# Mutations at the interface of a minibinder and an IrrE-like domain

The target is an IrrE N-terminal-like domain-containing protein from Gammaproteobacteria, and the starting design is a 91-residue minibinder.

Target sequence: MELCAVLLSWVFTLSDYHRVDNECPEMRMVSHSWLEEQACNGRSCKVLGWYPGDGDVVYLDDRMDLENNIFHTSVALHEIVHWLQGRQGAVLENCEQSIAAEREAYNIQSQFLVEYGTYYPVGSVVPMLRCEEPDEQQEG

Starting design: MDLENLQKFKKGIEGLSESEFDFLLGMLEKHLQQLKDKLERLNKEEDTEDIREQREKIEGLIESTEARIEVTKEVKEEEMRRRRRRRRRRR

Here is the predicted structure of the unmutated complex.
């Protein structure tokens, strides 16, 4: 509960998003295999978080330690950005808009990690994404 | 310290509950201690240009984290005082 509100405050600090209400998504911990089924069409993948594009639930790998591992905390922050994108009317009608949404989430996540004195190469796959073959959506 | 960055942080934390302010303070204070511990380890290293640059970065983060802790305490006190005043003045 408190963690989500605190992460939202960081998103507001690091972006142009602003508080509209006091709501926060549910951060639901799920198995890795569940994430692979939902976000990777059942294929093996390294997904750690997922937001399905609507609703008020973000899904996070239950092997993560959100309070003691800042990289894992940043994964939760990344999915919360997607939730905000959906709530504030982000239009994801084509591949380019989807890539832009991922780039935004990775940029905010990266800024969060810099504030914690840590470097993780989050979003390194984004420059490789191509819109001619939408075989896989980048989830985080 | 970048004053604009700190003001944006201040706006971002307005509206937190008392328990949420306390949770944020706990995170910031834990982070501050981690930064101080890292600086202490760097101070034991040989004084190379790389180590000097890392120390300066960590020192900057310590300063900004200390500022965020102080702002968080100020905003918490102001919000809790304002909420107490509203309760006393209601019907």
């Amino acid at each position: 509960m408190e963690l989500c509100a605190v992460l939202l405050s960081w998103v507001f600090t690091l972006s142009d998003y602003h508080r509209v209400d006091n709501e926060c998504p549910e951060m639901r911990m799920v198995s890795h295999s569940w994430l692979e089924e939902q976000a990777c069409n059942g294929r093996s993948c390294k997904v750690l978080g997922w937001y399905p594009g609507d609703g008020d639930v973000v899904y996070l790998d239950d092997r993560m330690d959100l309070e003691n591992n800042i990289f894992h905390t940043s994964v939760a922050l990344h999915e919360i950005v997607h939730w905000l994108q959906g709530r504030q009317g982000a239009v994801l009608e084509n591949c380019e808009q989807s890539i832009a949404a991922e780039r935004e989430a990775y940029n905010i996540q990266s800024q969060f990690l810099v504030e914690y004195g840590t470097y993780y190469p989050v979003g390194s796959v984004v420059p490789m994404l191509r819109c001619e073959e939408p075989d896989e959506q980048q989830e985080g | 310290m970048d004053l604009e960055n700190l003001q944006k942080f201040k706006k971002g934390i307005e509206g937190l509950s008392e328990s949420e302010f306390d949770f944020l303070l706990g995170m910031l204070e834990k982070h501050l201690q981690q930064l101080k511990d890292k600086l202490e380890r760097l101070n034991k290293e040989e004084d190379t240009e790389d180590i000097r640059e890392q120390r300066e970065k960590i020192e900057g983060l310590i300063e900004s984290t200390e500022a965020r802790i102080e702002v968080t305490k100020e905003v918490k006190e102001e919000e809790m005082r304002r909420r107490r005043r509203r309760r006393r003045r209601r019907r």

All structures and outcomes here are computed, with each effect inferred by comparing predicted interfaces, and none is measured. Residues belong to the binder unless marked as the target's.

The binder's first helix lies against target S9, W10 and T13 and reaches the loop carrying target S15, D16 and R19. The following loop and the start of the second helix cover target E2, L3, A5 and V6. Farther along, the second helix meets target N68, E115 and Y116, while the third contacts target W10 and E115. Each mutant is made from, and compared with, the best design so far, called the incumbent.

## Around the target's N-terminus

F23Y adds a hydroxyl to a second-helix ring that rests on target E2, L3, V6 and E67. The predicted consequence is stronger binding, and this mutant becomes the incumbent. Y23 stays on target E2, L3 and V6 but no longer touches target E67. No new hydrogen bond appears, so the contacts leave the gain unexplained.

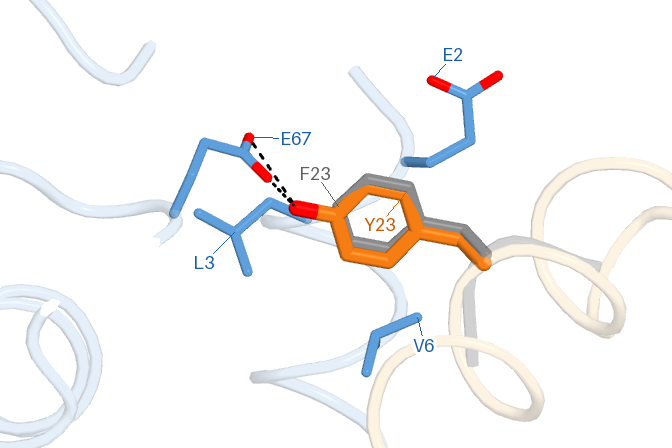
F23Y beside target E2, L3, V6 and E67, with the old side chain gray, the new one orange and target residues blue. Throughout, dashed lines are the polar contacts of just the one model drawn; the text goes by what most predictions agree on, which may be fewer bonds.

L16Y enlarges the loop residue that sits on target A5. Against the target, this form is predicted to perform far worse than the incumbent. The binder adopts another pose, in which Y16 has no lasting contact. The space over the alanine probably fits a leucine but not a long, rigid ring.

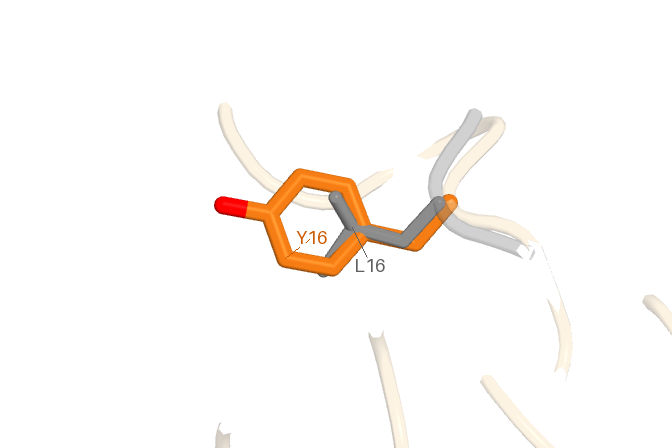
L16Y in overlaid binder models, with no target residue near enough to draw.

E14Y alters a first-helix residue whose backbone hydrogen-bonds to target R19 in the starting design. The model places this mutant below the incumbent. Y14 only grazes the arginine. Although the lost bond uses the backbone, the glutamate's charge may help keep that positive side chain nearby.

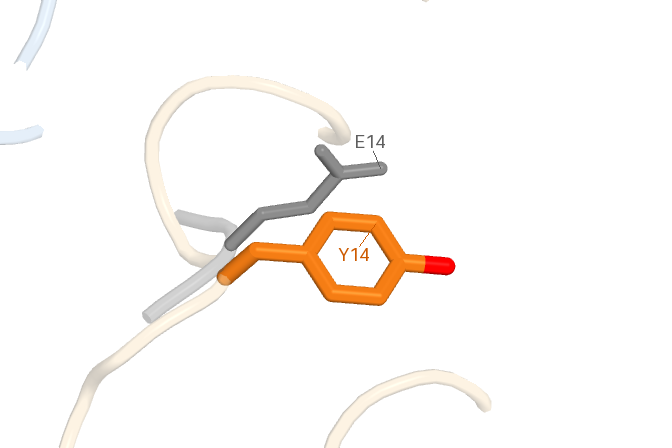
E14Y, with no target residue within drawing range.

Y23N puts a small amide in place of the ring covering target E2, L3 and V6. With it installed, the design is expected to be a far inferior binder. The model finds no reliable placement on the target. Asparagine is probably too short and polar to cover the leucine and valine as either aromatic residue does.

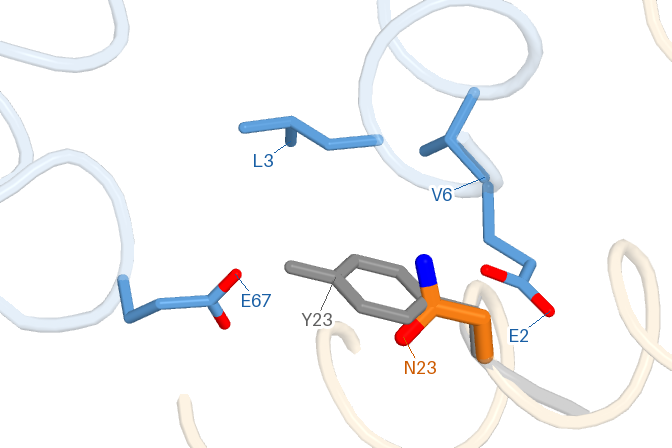
Y23N overlaid on the incumbent's pose, beside target E2, L3, V6 and E67.

## Near target S9, W10 and E115

R68H changes a third-helix residue that lies on target W10 and forms a salt bridge with target E115. For predicted binding, the mutation is strongly detrimental. H68 instead touches and hydrogen-bonds to target Y116. Elsewhere, K8 and H31 lose their hydrogen bonds to the backbone of target S15 and E115, respectively, and Y23 leaves target V6. Histidine seems too short to span the tryptophan and glutamate, which may unsettle the wider interface.

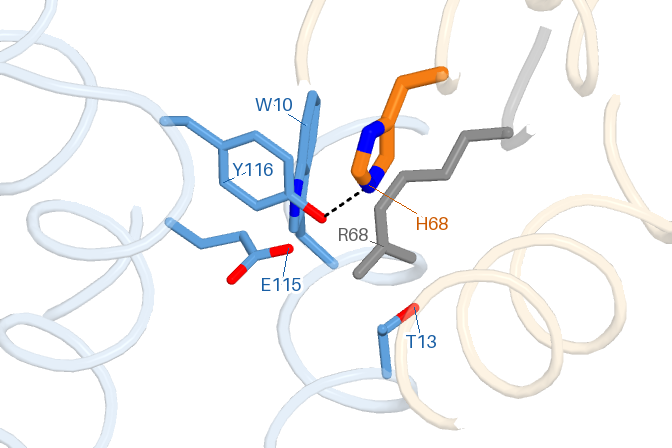
R68H with target W10, T13, E115 and Y116.

I13A trims a first-helix residue that only brushes target S9. The computed result is weaker binding. A13 brushes the same serine, so the contacts offer no explanation. Isoleucine may instead support the binder's own helix packing.

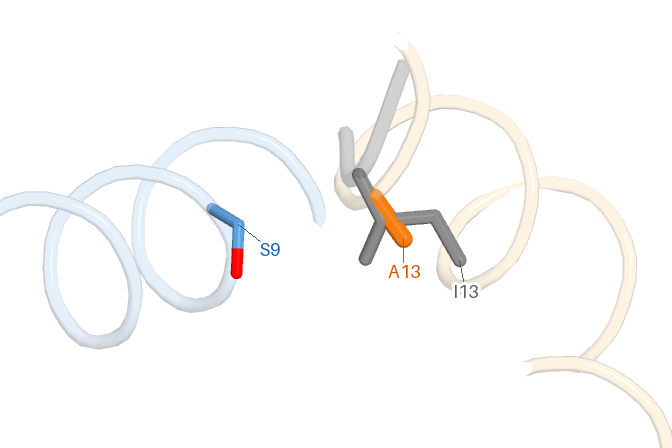
I13A next to target S9.

H31N, E63D and R88G are introduced together. H31, in the second helix, hydrogen-bonds to the backbone of target E115 and lies against target Y116; the other two, in the third helix, have no persistent target contact. The triple mutant is predicted to outperform the incumbent and replaces it. N31 keeps the histidine's contacts, D63 and G88 stay off the target, and K38 gains a hydrogen bond to the backbone of target G117. The compact amide might let the second helix settle closer, but no single mutation can be credited.

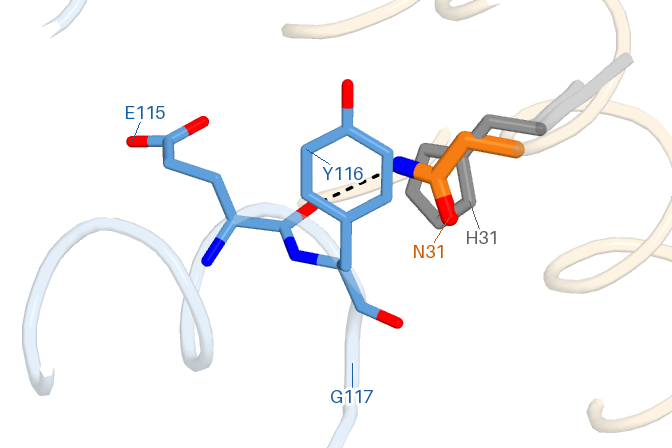
H31N, one of the three mutations, with target E115, Y116 and G117.

G12A adds a methyl group where the first helix's backbone hydrogen-bonds to target S9 and R19. The model shows an improvement on the incumbent, and the mutation is carried forward. A12 retains those bonds and now nestles against target S9 and F12. The methyl probably fills a small gap, and alanine also favors a helix more than glycine does.

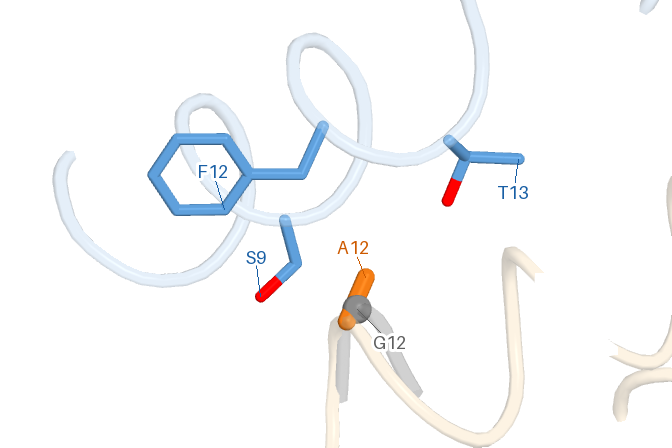
G12A with target S9, F12 and T13.

## Along the target's first helix

L24E places a charge on a second-helix residue that contacts target V6. So changed, the design is expected to be an inferior binder. It docks differently, with E24 touching target Y119 and hydrogen-bonding to that residue and to the backbone of target G123. Burying a carboxylate against valine is costly, which may drive the move.

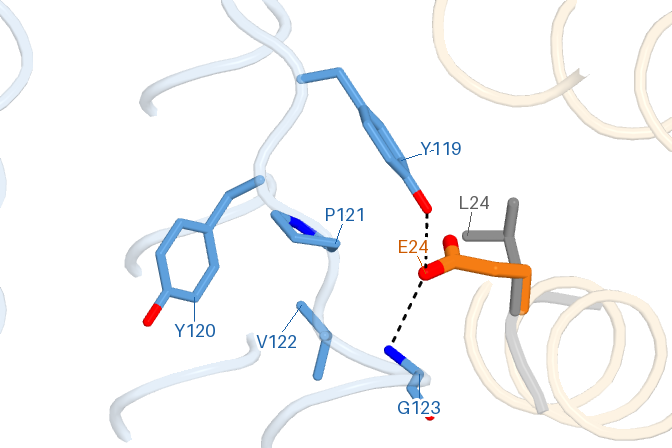
L24E in overlaid binder models, with target Y119, Y120, P121, V122 and G123.

R68Y swaps the arginine spanning target W10 and E115 for an aromatic residue. As far as predicted binding goes, it is neutral, and R68 stays. Y68 lies against both target residues and hydrogen-bonds to the glutamate. M27 gains contact with target Y116, while N31 loses its bond to the backbone of target E115. Taken with the histidine mutant, this suggests that reaching both partners matters more than carrying a charge.

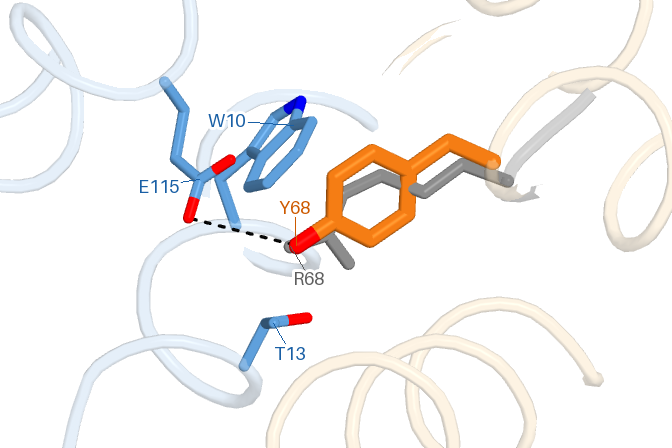
R68Y with target W10, T13 and E115.

K8R alters a first-helix lysine that rests on target T13 and hydrogen-bonds to the backbone of target S15. Binding is predicted to be preserved, and the incumbent stands. R8 still rests on target T13 and bonds to that residue's backbone instead. Either long, positive side chain seems able to find a backbone carbonyl here.

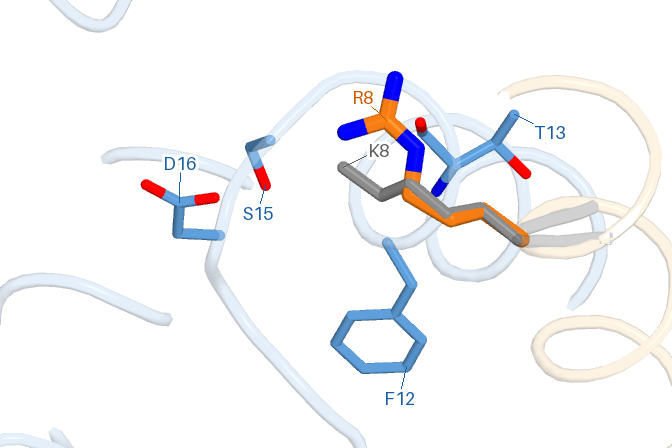
K8R with target F12, T13, S15 and D16.

N5S shortens a first-helix residue that barely reaches target T13. This form is computed to perform on a par with the incumbent and is not retained. S5 has no regular target contact, suggesting that the original touch contributes little.

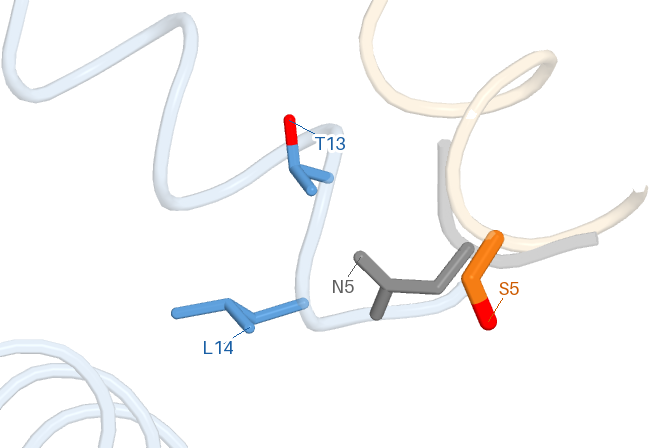
N5S near target T13 and L14.

K8F puts a ring in place of the lysine that contacts target T13 and the backbone of target S15. The prediction is a large regression from the incumbent. The binder shifts, leaving F8 with only a glancing contact to target G117. Unlike lysine and arginine, phenylalanine has no side-chain hydrogen-bond donor, a likely reason it suits this spot poorly.

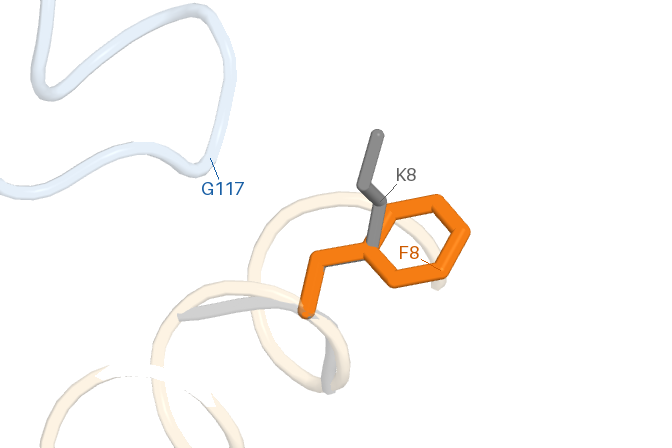
K8F in overlaid binder models, with target G117.

F9L, A12V and Y23R are combined. In the incumbent, F9 lies on target T13, A12 fits against target S9 and F12 with backbone bonds to target S9 and R19, and Y23 covers target E2, L3 and V6. The resulting binder is expected to be far inferior. L9 hardly reaches the threonine, and V12 keeps its packing but loses the bond to the serine. R23 stays on target L3 and V6 and trades target E2 for a salt bridge with target E67. That bridge apparently cannot offset the losses, whose individual shares are unknown.

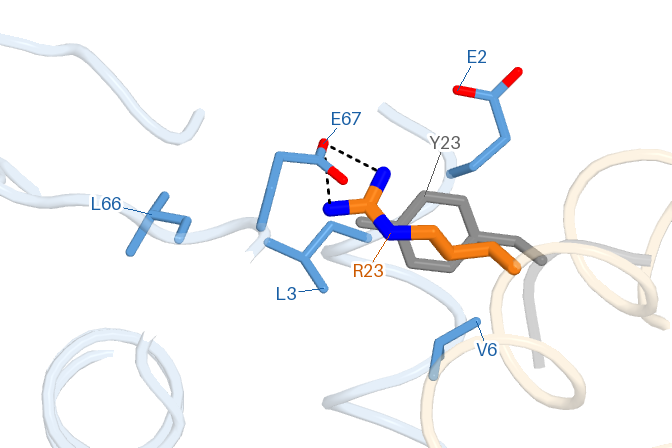
Y23R, one of the three mutations, with target E2, L3, V6, L66 and E67.

S19A removes a hydroxyl from a second-helix residue that touches and hydrogen-bonds to target E2. The predicted effect on binding is neutral, so S19 remains. A19 keeps the touch without the bond, which is probably worth little because water can replace it.

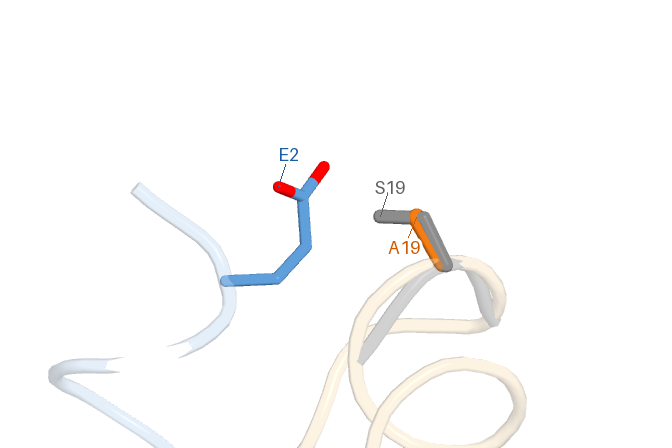
S19A next to target E2.

## Loop contacts and their surroundings

G15I, E20D and L61M span the interface. G15, in the loop, skims target N22; E20, in the second helix, lies on target E2 and A5; and L61, in the third, lies on target E115. Together they are predicted to weaken binding sharply. No dependable pose emerges. A branched residue may strain the loop, or the shorter aspartate may lose packing, but the causes cannot be separated.

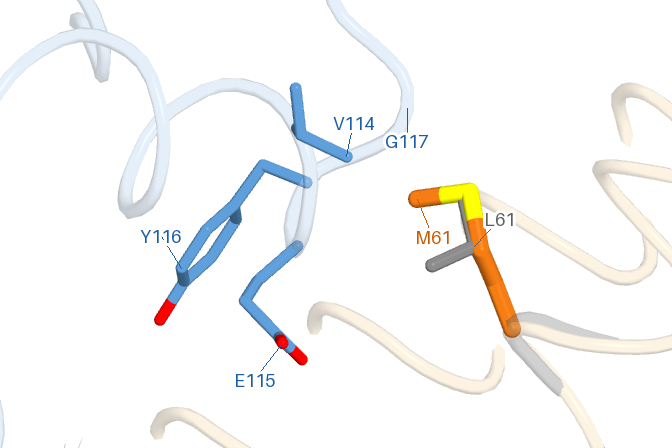
L61M, one of the three mutations, overlaid on the incumbent's pose with target V114, E115, Y116 and G117.

K30M replaces a second-helix lysine that hydrogen-bonds to target N68 and the backbone of target E67. This form is computed to perform far worse than the incumbent, and the model cannot settle on a placement. Methionine is nearly as long as lysine but lacks its amino group, which points to the charged, hydrogen-bonding tip as the useful feature.

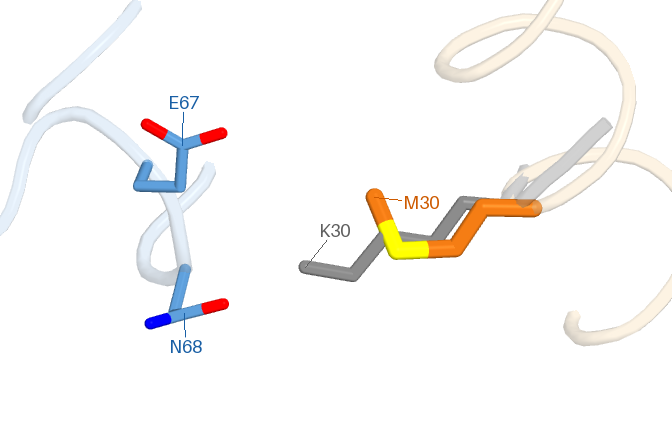
K30M overlaid on the incumbent's pose, beside target E67 and N68.

N5D, A12Q and K30Q arrive together. N5 grazes target T13, A12 sits against target S9 and F12 with backbone bonds to target S9 and R19, and K30 bonds to target E67 and N68. The model shows a steep decline from the incumbent and gives no trustworthy pose. Glutamine may crowd position 12 or substitute poorly for the charged lysine, though no mutation is isolated here.

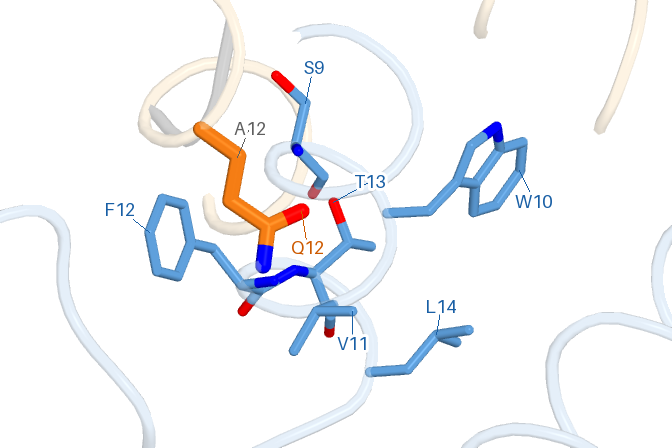
A12Q, one of the three mutations, overlaid on the incumbent's pose with target S9, W10, V11, F12, T13 and L14.

K30F installs a ring where the lysine bonds to target E67 and N68. The design is expected to be a far poorer binder. It takes a different pose, with F30 just brushing target N107. As with methionine, a nonpolar side chain probably leaves the target loop without a partner.

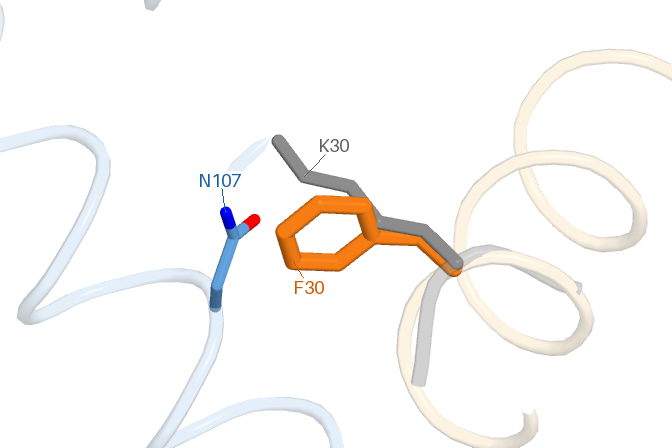
K30F in overlaid binder models, with target N107.

## The interface as a whole

The best design carries G12A, F23Y, H31N, E63D and R88G. It is predicted to bind far better than the starting design, and its interface is modelled with confidence.

Final design: MDLENLQKFKKAIEGLSESEFDYLLGMLEKNLQQLKDKLERLNKEEDTEDIREQREKIEGLIDSTEARIEVTKEVKEEEMRRRRRRRGRRR

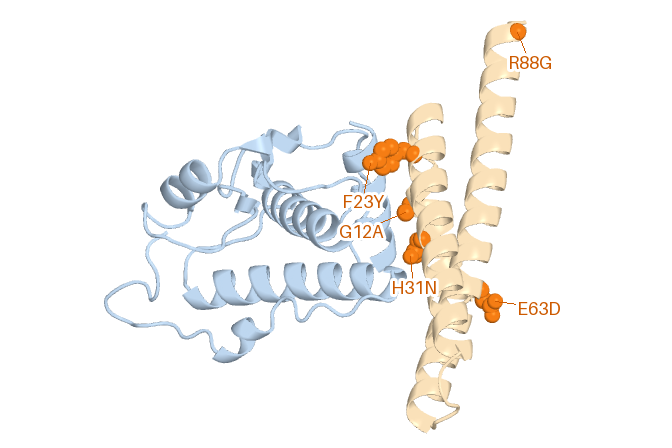
The final complex, with the target pale blue, the binder pale orange and side chains that differ from the start as orange spheres.

The predictions favor well-fitted nonpolar cover for the target's first helix: an aromatic residue at position 23, preferably tyrosine, over target L3 and V6; leucines at 16 and 24 on target A5 and V6; and alanine at 12 against target S9 and F12. They also favor keeping I13 and E14, although these have little side-chain contact with the target.

Around that patch, the predictions favor long hydrogen-bond donors: lysine at 30 for target E67 and N68, lysine or arginine at 8 near target T13, and arginine or tyrosine at 68 to reach target W10 and E115. N31 and K38 add bonds to the backbone of target E115 and G117, though their separate value is untested. Positions 5 and 19 tolerate the small replacements tried. The changes to avoid are a bulky ring at 8 or 16, a small polar residue at 23, a negative charge at 24, a nonpolar residue at 30 and a short side chain such as histidine at 68.